# A minibinder against a Nocardiopsis putative nucleic acid-binding protein

The starting design was a 63-residue minibinder that lay against a putative nucleic acid-binding protein from Nocardiopsis, with its first strand paired to a target strand and its first helix resting on target helices.

Target sequence: MRAAWIRTVPTDSLEFLHAFGVWSTRMSLKDDHNIGETMLCAYAELQGGTLVMDDRDARKTAERYGLPVCGTMRLVADACSRGDYTLAGASTLADTLRESGMRLPFAKGGFETWARAKKLLG

Starting binder: MSREERRRRIRAFLRFVAEIARRSPGSAYIVKLDDAPVFVSPDGELYLLTDDDDALDVIEELS

Structure prediction before any mutation:
Amino acid sequence: MRAAWIRTVPTDSLEFLHAFGVWSTRMSLKDDHNIGETMLCAYAELQGGTLVMDDRDARKTAERYGLPVCGTMRLVADACSRGDYTLAGASTLADTLRESGMRLPFAKGGFETWARAKKLLG
Amino acid sequence: MSREERRRRIRAFLRFVAEIARRSPGSAYIVKLDDAPVFVSPDGELYLLTDDDDALDVIEELS
């Protein structure tokens, strides 16, 4: 069973179903391709917080309707720029995510070069 | 993807997001973990918002 600090949000509450319906329209949801992103936006509207999504169309839609959003590697690079995370740690994290199947905009070992080319490090 | 590779990805990413949340005052994040949303509070605490068992196991390991 779930630990006491792990919470579930009911997906059958009227509040969530309404938010999901609104975001389904905003995302032009016709099948299951963007259902996860639609759920994220509905939760974010109800819970607050910054969305972390890598689907470009989903990010644009979230931004269009006023939700804060960034991509995974942008989040990592911004943390490095603030001094909240090391470049070595970020490079290791990126390689771990790639080895687990995440598509990244750079090759193995390429995080720092990519982040500097995007002017994200400072 | 193997179950162990999936858990390793989940663990690495959630640890990173939790650390960033603690360092960025007032920040909270909602992230995709496969199709399961995870809320990361400003204190860096993790809340699974669906019933994904692999995500639950990783979150329990991190807490």

Binder A28 and I30 made the backbone pairing with target T50 and V52, and binder K32 formed a salt bridge with target E37. From the helix, binder F13 and F16 reached a largely hydrophobic target surface that included L75, V76, L93 and L97. All structures and outcomes here were computed, and none was measured experimentally.

## The edges of the interface

The first mutant changed R to K at position 23, where the arginine lay against target D84 and hydrogen-bonded to its backbone. Predicted affinity was maintained. Lysine kept both interactions, suggesting that either long, basic side chain could serve. The starting design remained the baseline.

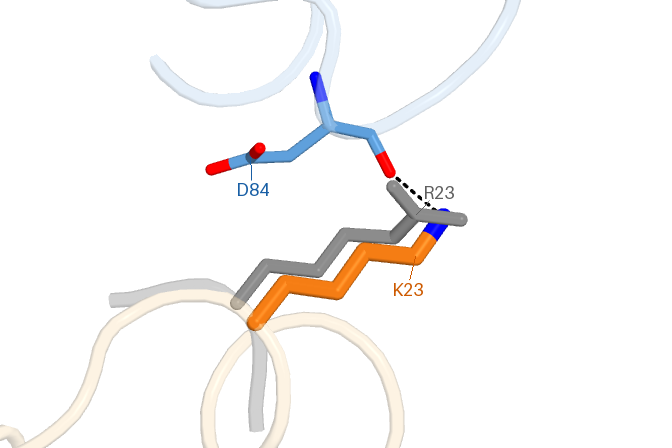
R to K at binder position 23 beside target D84, with the old side chain gray, the new one orange and the target's residues blue. These views use one predicted model apiece and draw its polar contacts as dashes; a bond that most other predictions lack is treated as absent in the text.

The next mutant combined E to R at position 19, R to K at 23 and L to F at 49. The original residues touched target Y85, D84 and Y43, respectively. By the model's reckoning, this was a weaker binder than the baseline. Binder F49 reached target V9, T11, F16 and M39, but its backbone hydrogen bond to Y43 was gone, and the binder shifted and lost contacts with target W5. The larger ring may have displaced it, though the substitutions could not be separated.

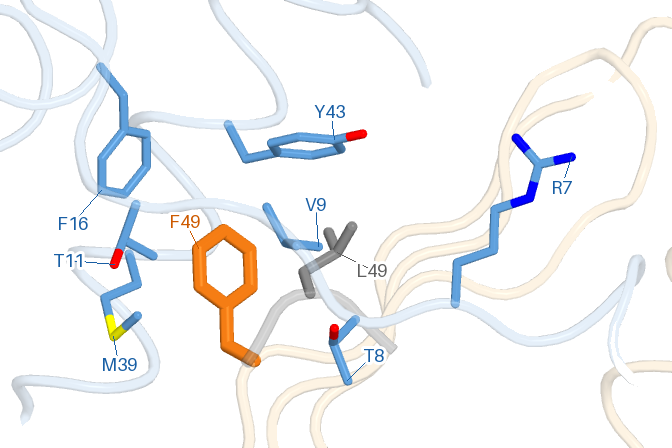
L to F at binder position 49, with target residues including V9, T11, F16, M39 and Y43.

F to Q at position 39 replaced a second-strand ring that only grazed target Q47 and G48. The predicted binding verdict was unfavorable. The mutant could not be placed reliably on the target. Such slight contacts did not explain this, though the ring may have supported the binder's own fold.

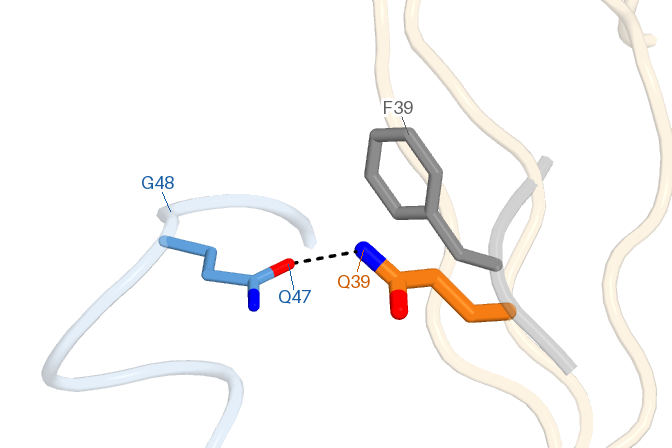
F to Q at binder position 39, near target Q47 and G48.

## The strands

Another mutant carried A to S at position 28, Y to F at 29 and P to L at 37. Binder A28 paired with target T50, Y29 lay against target T50, V52 and L75, and P37 touched target L40 and Y43. In silico, affinity improved, and this became the baseline.

Binder S28 and F29 kept their predecessors' contacts, while L37 settled against target G36, M39 and L40. Leucine plausibly suited both its own strand and that nonpolar patch better than proline, but no substitution was tested alone.

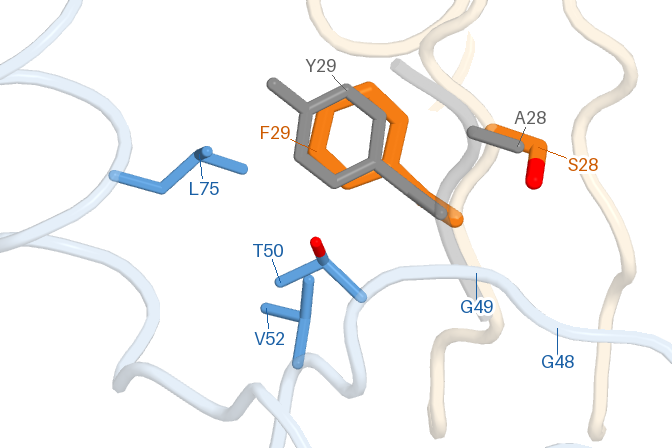
Y to F at binder position 29 and A to S at 28, with target G48, G49, T50, V52 and L75.

## The face of the first helix

E to S at position 5 came with F to Y at 13 and L to E at 49. Binder E5 made a backbone hydrogen bond to target S100, F13 touched target T72 and L97, and L49 leaned on target Y43. Computed affinity worsened. Binder Y13 gained a hydrogen bond to target T72, but S5 made only glancing contact and E49 left target Y43 for V9. Those losses may have outweighed the new bond.

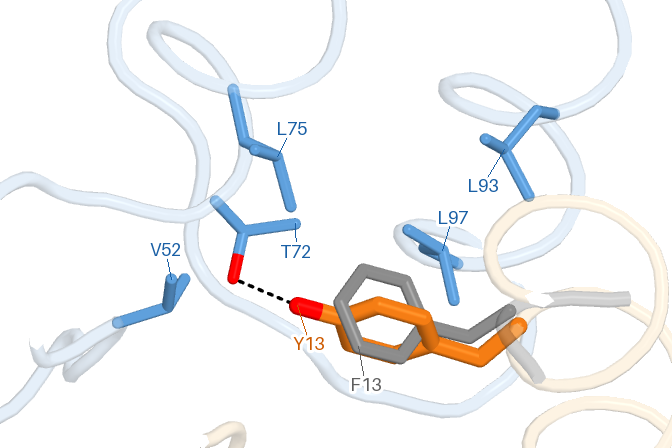
F to Y at binder position 13, among target V52, T72, L75, L93 and L97.

The following mutant changed R to V at position 9, F to D at 16 and L to Q at 48. Binder R9 touched target L97 and S100, F16 sat among target L75, V76, A79, Y85 and L93, and L48 had no consistent partner. The model rated it about as good a binder as the baseline, which was retained.

The pose shifted. Binder D16 kept only target Y85, now with a hydrogen bond, V9 met target T96 and L97, and Q48 paired its backbone with target R7 and V9. The new pairing may have offset the lost hydrophobic contact, so aspartate alone was not shown to be harmless.

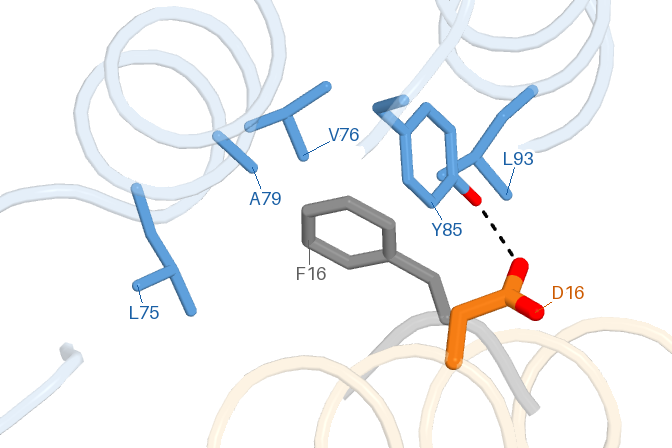
F to D at binder position 16, with target L75, V76, A79, Y85 and L93.

F to Y at position 16 added a hydroxyl to the ring in that same pocket. Here the computed verdict was strongly unfavorable, and no dependable binding mode emerged. The pocket probably had neither room nor a polar partner for a hydroxyl at the ring's tip, which would reach much deeper than an aspartate.

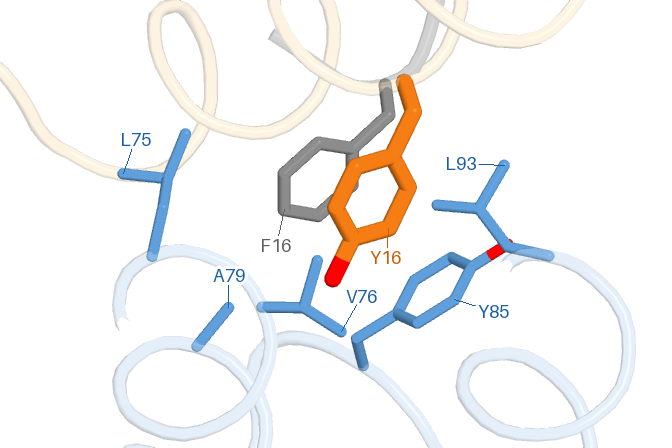
F to Y at binder position 16, with target L75, V76, A79, Y85 and L93.

## Around target Y43

I to F at position 30 was combined with F to Q at 39 and L to S at 49. The binder's I30 side chain touched target L40, Y43 and A44, F39 skimmed target Q47 and G48, and L49 met target Y43. Modelled affinity declined relative to the baseline. Binder F30 kept the strand pairing but exchanged target L40 for Q47 and G49, Q39 hydrogen-bonded to target Q47, and S49 moved to target V9. Since glutamine at 39 had already fared worse alone, the ring at 30 could not be singled out.

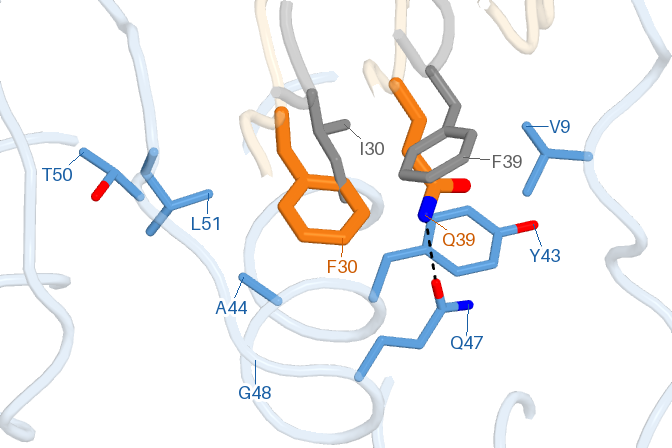
I to F at binder position 30 and F to Q at 39, with target residues including Y43, A44 and Q47.

## The first helix and the N-terminus

Next came M to L at position 1, I to F at 20 and L to N at 49, replacing residues that touched target S100, A79 and Y43, respectively. Predicted affinity worsened sharply. The model found no reliable placement for this mutant. Crowding by the ring at 20 was one possibility, but there were no contacts to judge it by.

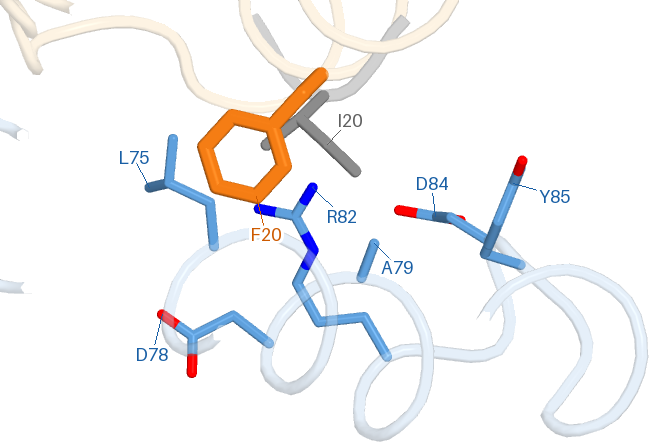
I to F at binder position 20, with target residues including L75, A79, R82 and Y85.

V to W at position 17 enlarged a helix residue that only brushed target L75. By the model's estimate, this was a far weaker binder than the baseline. The tryptophan reached target V52, T72 and L75, but the pose shifted: binder F13 lost target T72, and binder F16 lost target L75 and A79. The indole apparently competed for surface that the phenylalanines already covered.

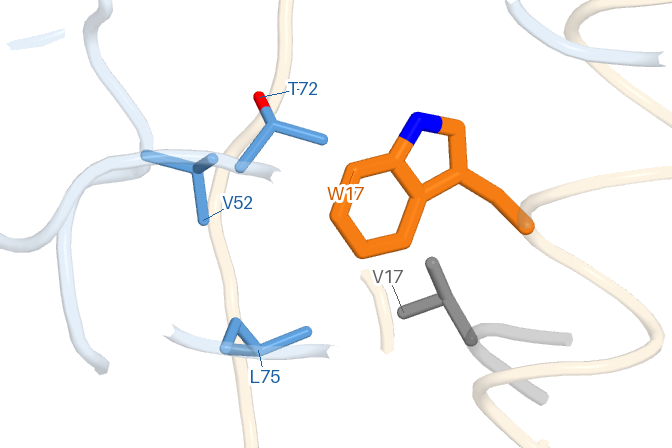
V to W at binder position 17, with target V52, T72 and L75.

M to P at position 1 replaced the terminal residue, which rested on target S100. The predicted verdict was strongly favorable, and this mutant became the baseline. Proline made no lasting target contact, and binder I20 moved from target A79 to L75. These small changes did not explain so large a gain.

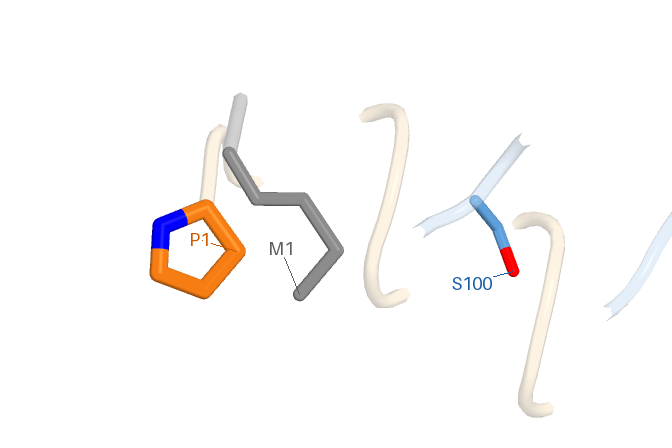
M to P at binder position 1, with target S100.

F to I at position 16 put a branched aliphatic side chain where the ring had touched target L75, V76, A79, Y85 and L93. In silico, affinity fell far below the baseline. Isoleucine reached only target Y85 and L93, and binder R8, R9 and F13 also lost contacts. Hydrophobicity alone seemed insufficient, and the pocket probably rewarded the ring's reach and shape.

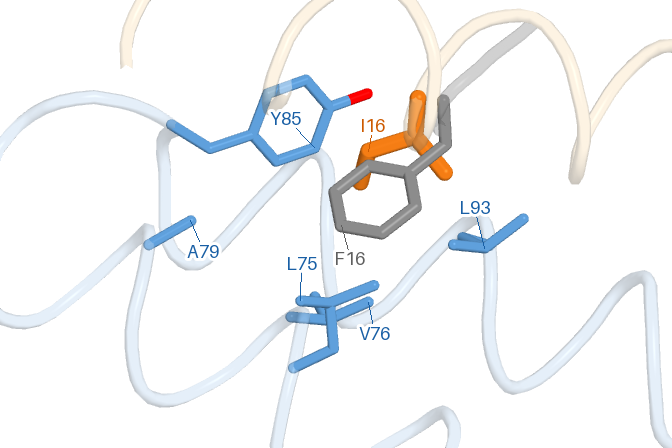
F to I at binder position 16, with target L75, V76, A79, Y85 and L93.

R to P at position 8 replaced an arginine that, in this baseline, touched target T96 and formed a salt bridge with target E99. Computed affinity worsened. Proline only grazed T96 and could not pair with the acid. It may also have disturbed the helix, since it lacks a backbone amide hydrogen.

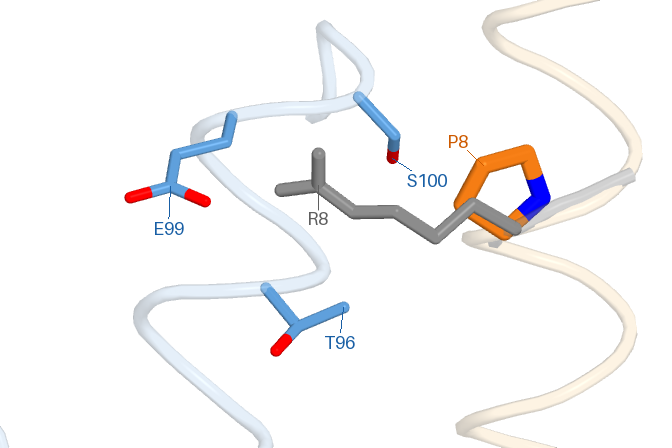
R to P at binder position 8, with target T96, E99 and S100.

## The loop beside target M39

T to V at binder position 50 exchanged a hydroxyl for a methyl on a loop residue in marginal contact with target M39. The model reckoned this a stronger binder, and it became the baseline. Valine settled against the methionine, plausibly because a nonpolar group of similar size suited it better. Elsewhere, binder R9 gained a hydrogen bond to target S100 and binder L33 met target M102, while binder R23 lost its bond to the target's D84 backbone.

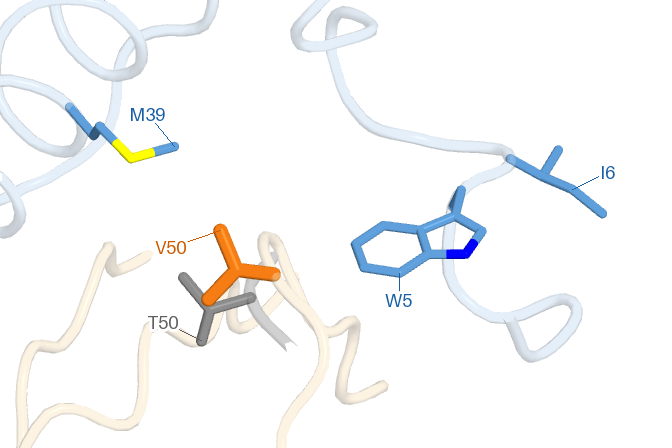
T to V at binder position 50, with target W5, I6 and M39.

## The paired strand

I to P at position 30 came with K to L at 32 and D to E at 51. Binder I30 paired with target T50 and V52, K32 formed the salt bridge to target E37, and D51 had no regular partner. The modelled binding verdict was strongly unfavorable. Proline, unable to donate a backbone hydrogen bond, lost the pairing with target T50, leucine gave up the salt bridge, and glutamate scarcely reached target T8. Either loss could have contributed.

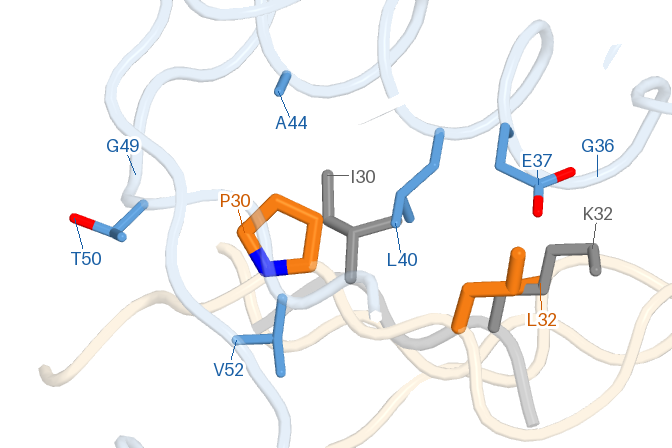
I to P at binder position 30 and K to L at 32, with target residues including E37, L40, T50 and V52.

I to T at position 30 placed a smaller, polar side chain where isoleucine had touched target L40, Y43 and A44. In silico, affinity declined relative to the baseline. Threonine preserved the backbone pairing but lost target L40 and A44, suggesting that nonpolar contact mattered here alongside the hydrogen bonds.

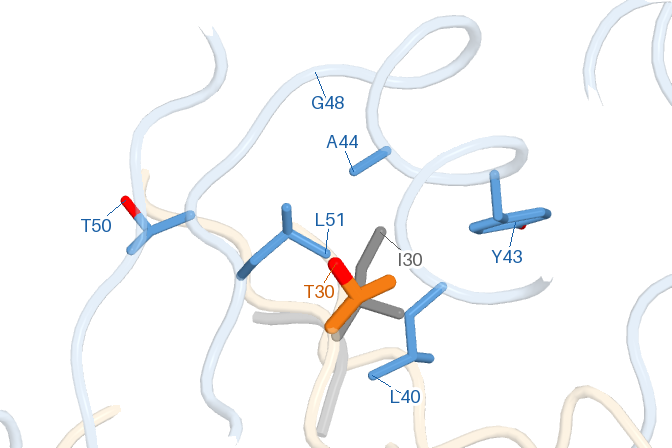
I to T at binder position 30, with target residues including L40, Y43, A44 and T50.

## The interface as a whole

The best design carried M to P at position 1, A to S at 28, Y to F at 29, P to L at 37 and T to V at 50. It was predicted to bind far better than the start, with a confidently modelled interface.

Final binder: PSREERRRRIRAFLRFVAEIARRSPGSSFIVKLDDALVFVSPDGELYLLVDDDDALDVIEELS

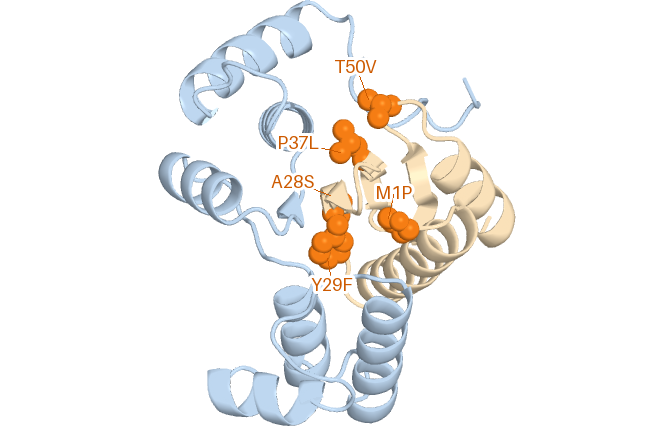
The whole final complex, with the target pale blue, the binder pale orange and side chains that differ from the start as orange spheres.

The predictions favored a binder strand paired with target T50 and V52, with isoleucine at 30 covering target L40, Y43 and A44, and lysine at 32 facing target E37. On the binder's helix, they favored phenylalanine at 16 in the pocket formed by target L75, V76, A79, Y85 and L93, flanked by phenylalanine at 13 and a small residue at 17. Arginine was preferred over proline at 8, while either arginine or lysine served at 23.

Around target M39, the predictions favored nonpolar side chains: valine at binder position 50 and, as part of a combined change, leucine at 37. Proline at position 1 helped for reasons the contacts left unclear. Leucine seemed the safer choice at 49, although it was only replaced alongside other substitutions.

The predictions disfavored tyrosine or isoleucine at binder position 16, tryptophan at 17, threonine at 30, glutamine at 39, and the mutants with proline inside the first helix or paired strand. New contacts generally failed to improve predicted binding when they came at the expense of the central hydrophobic ones.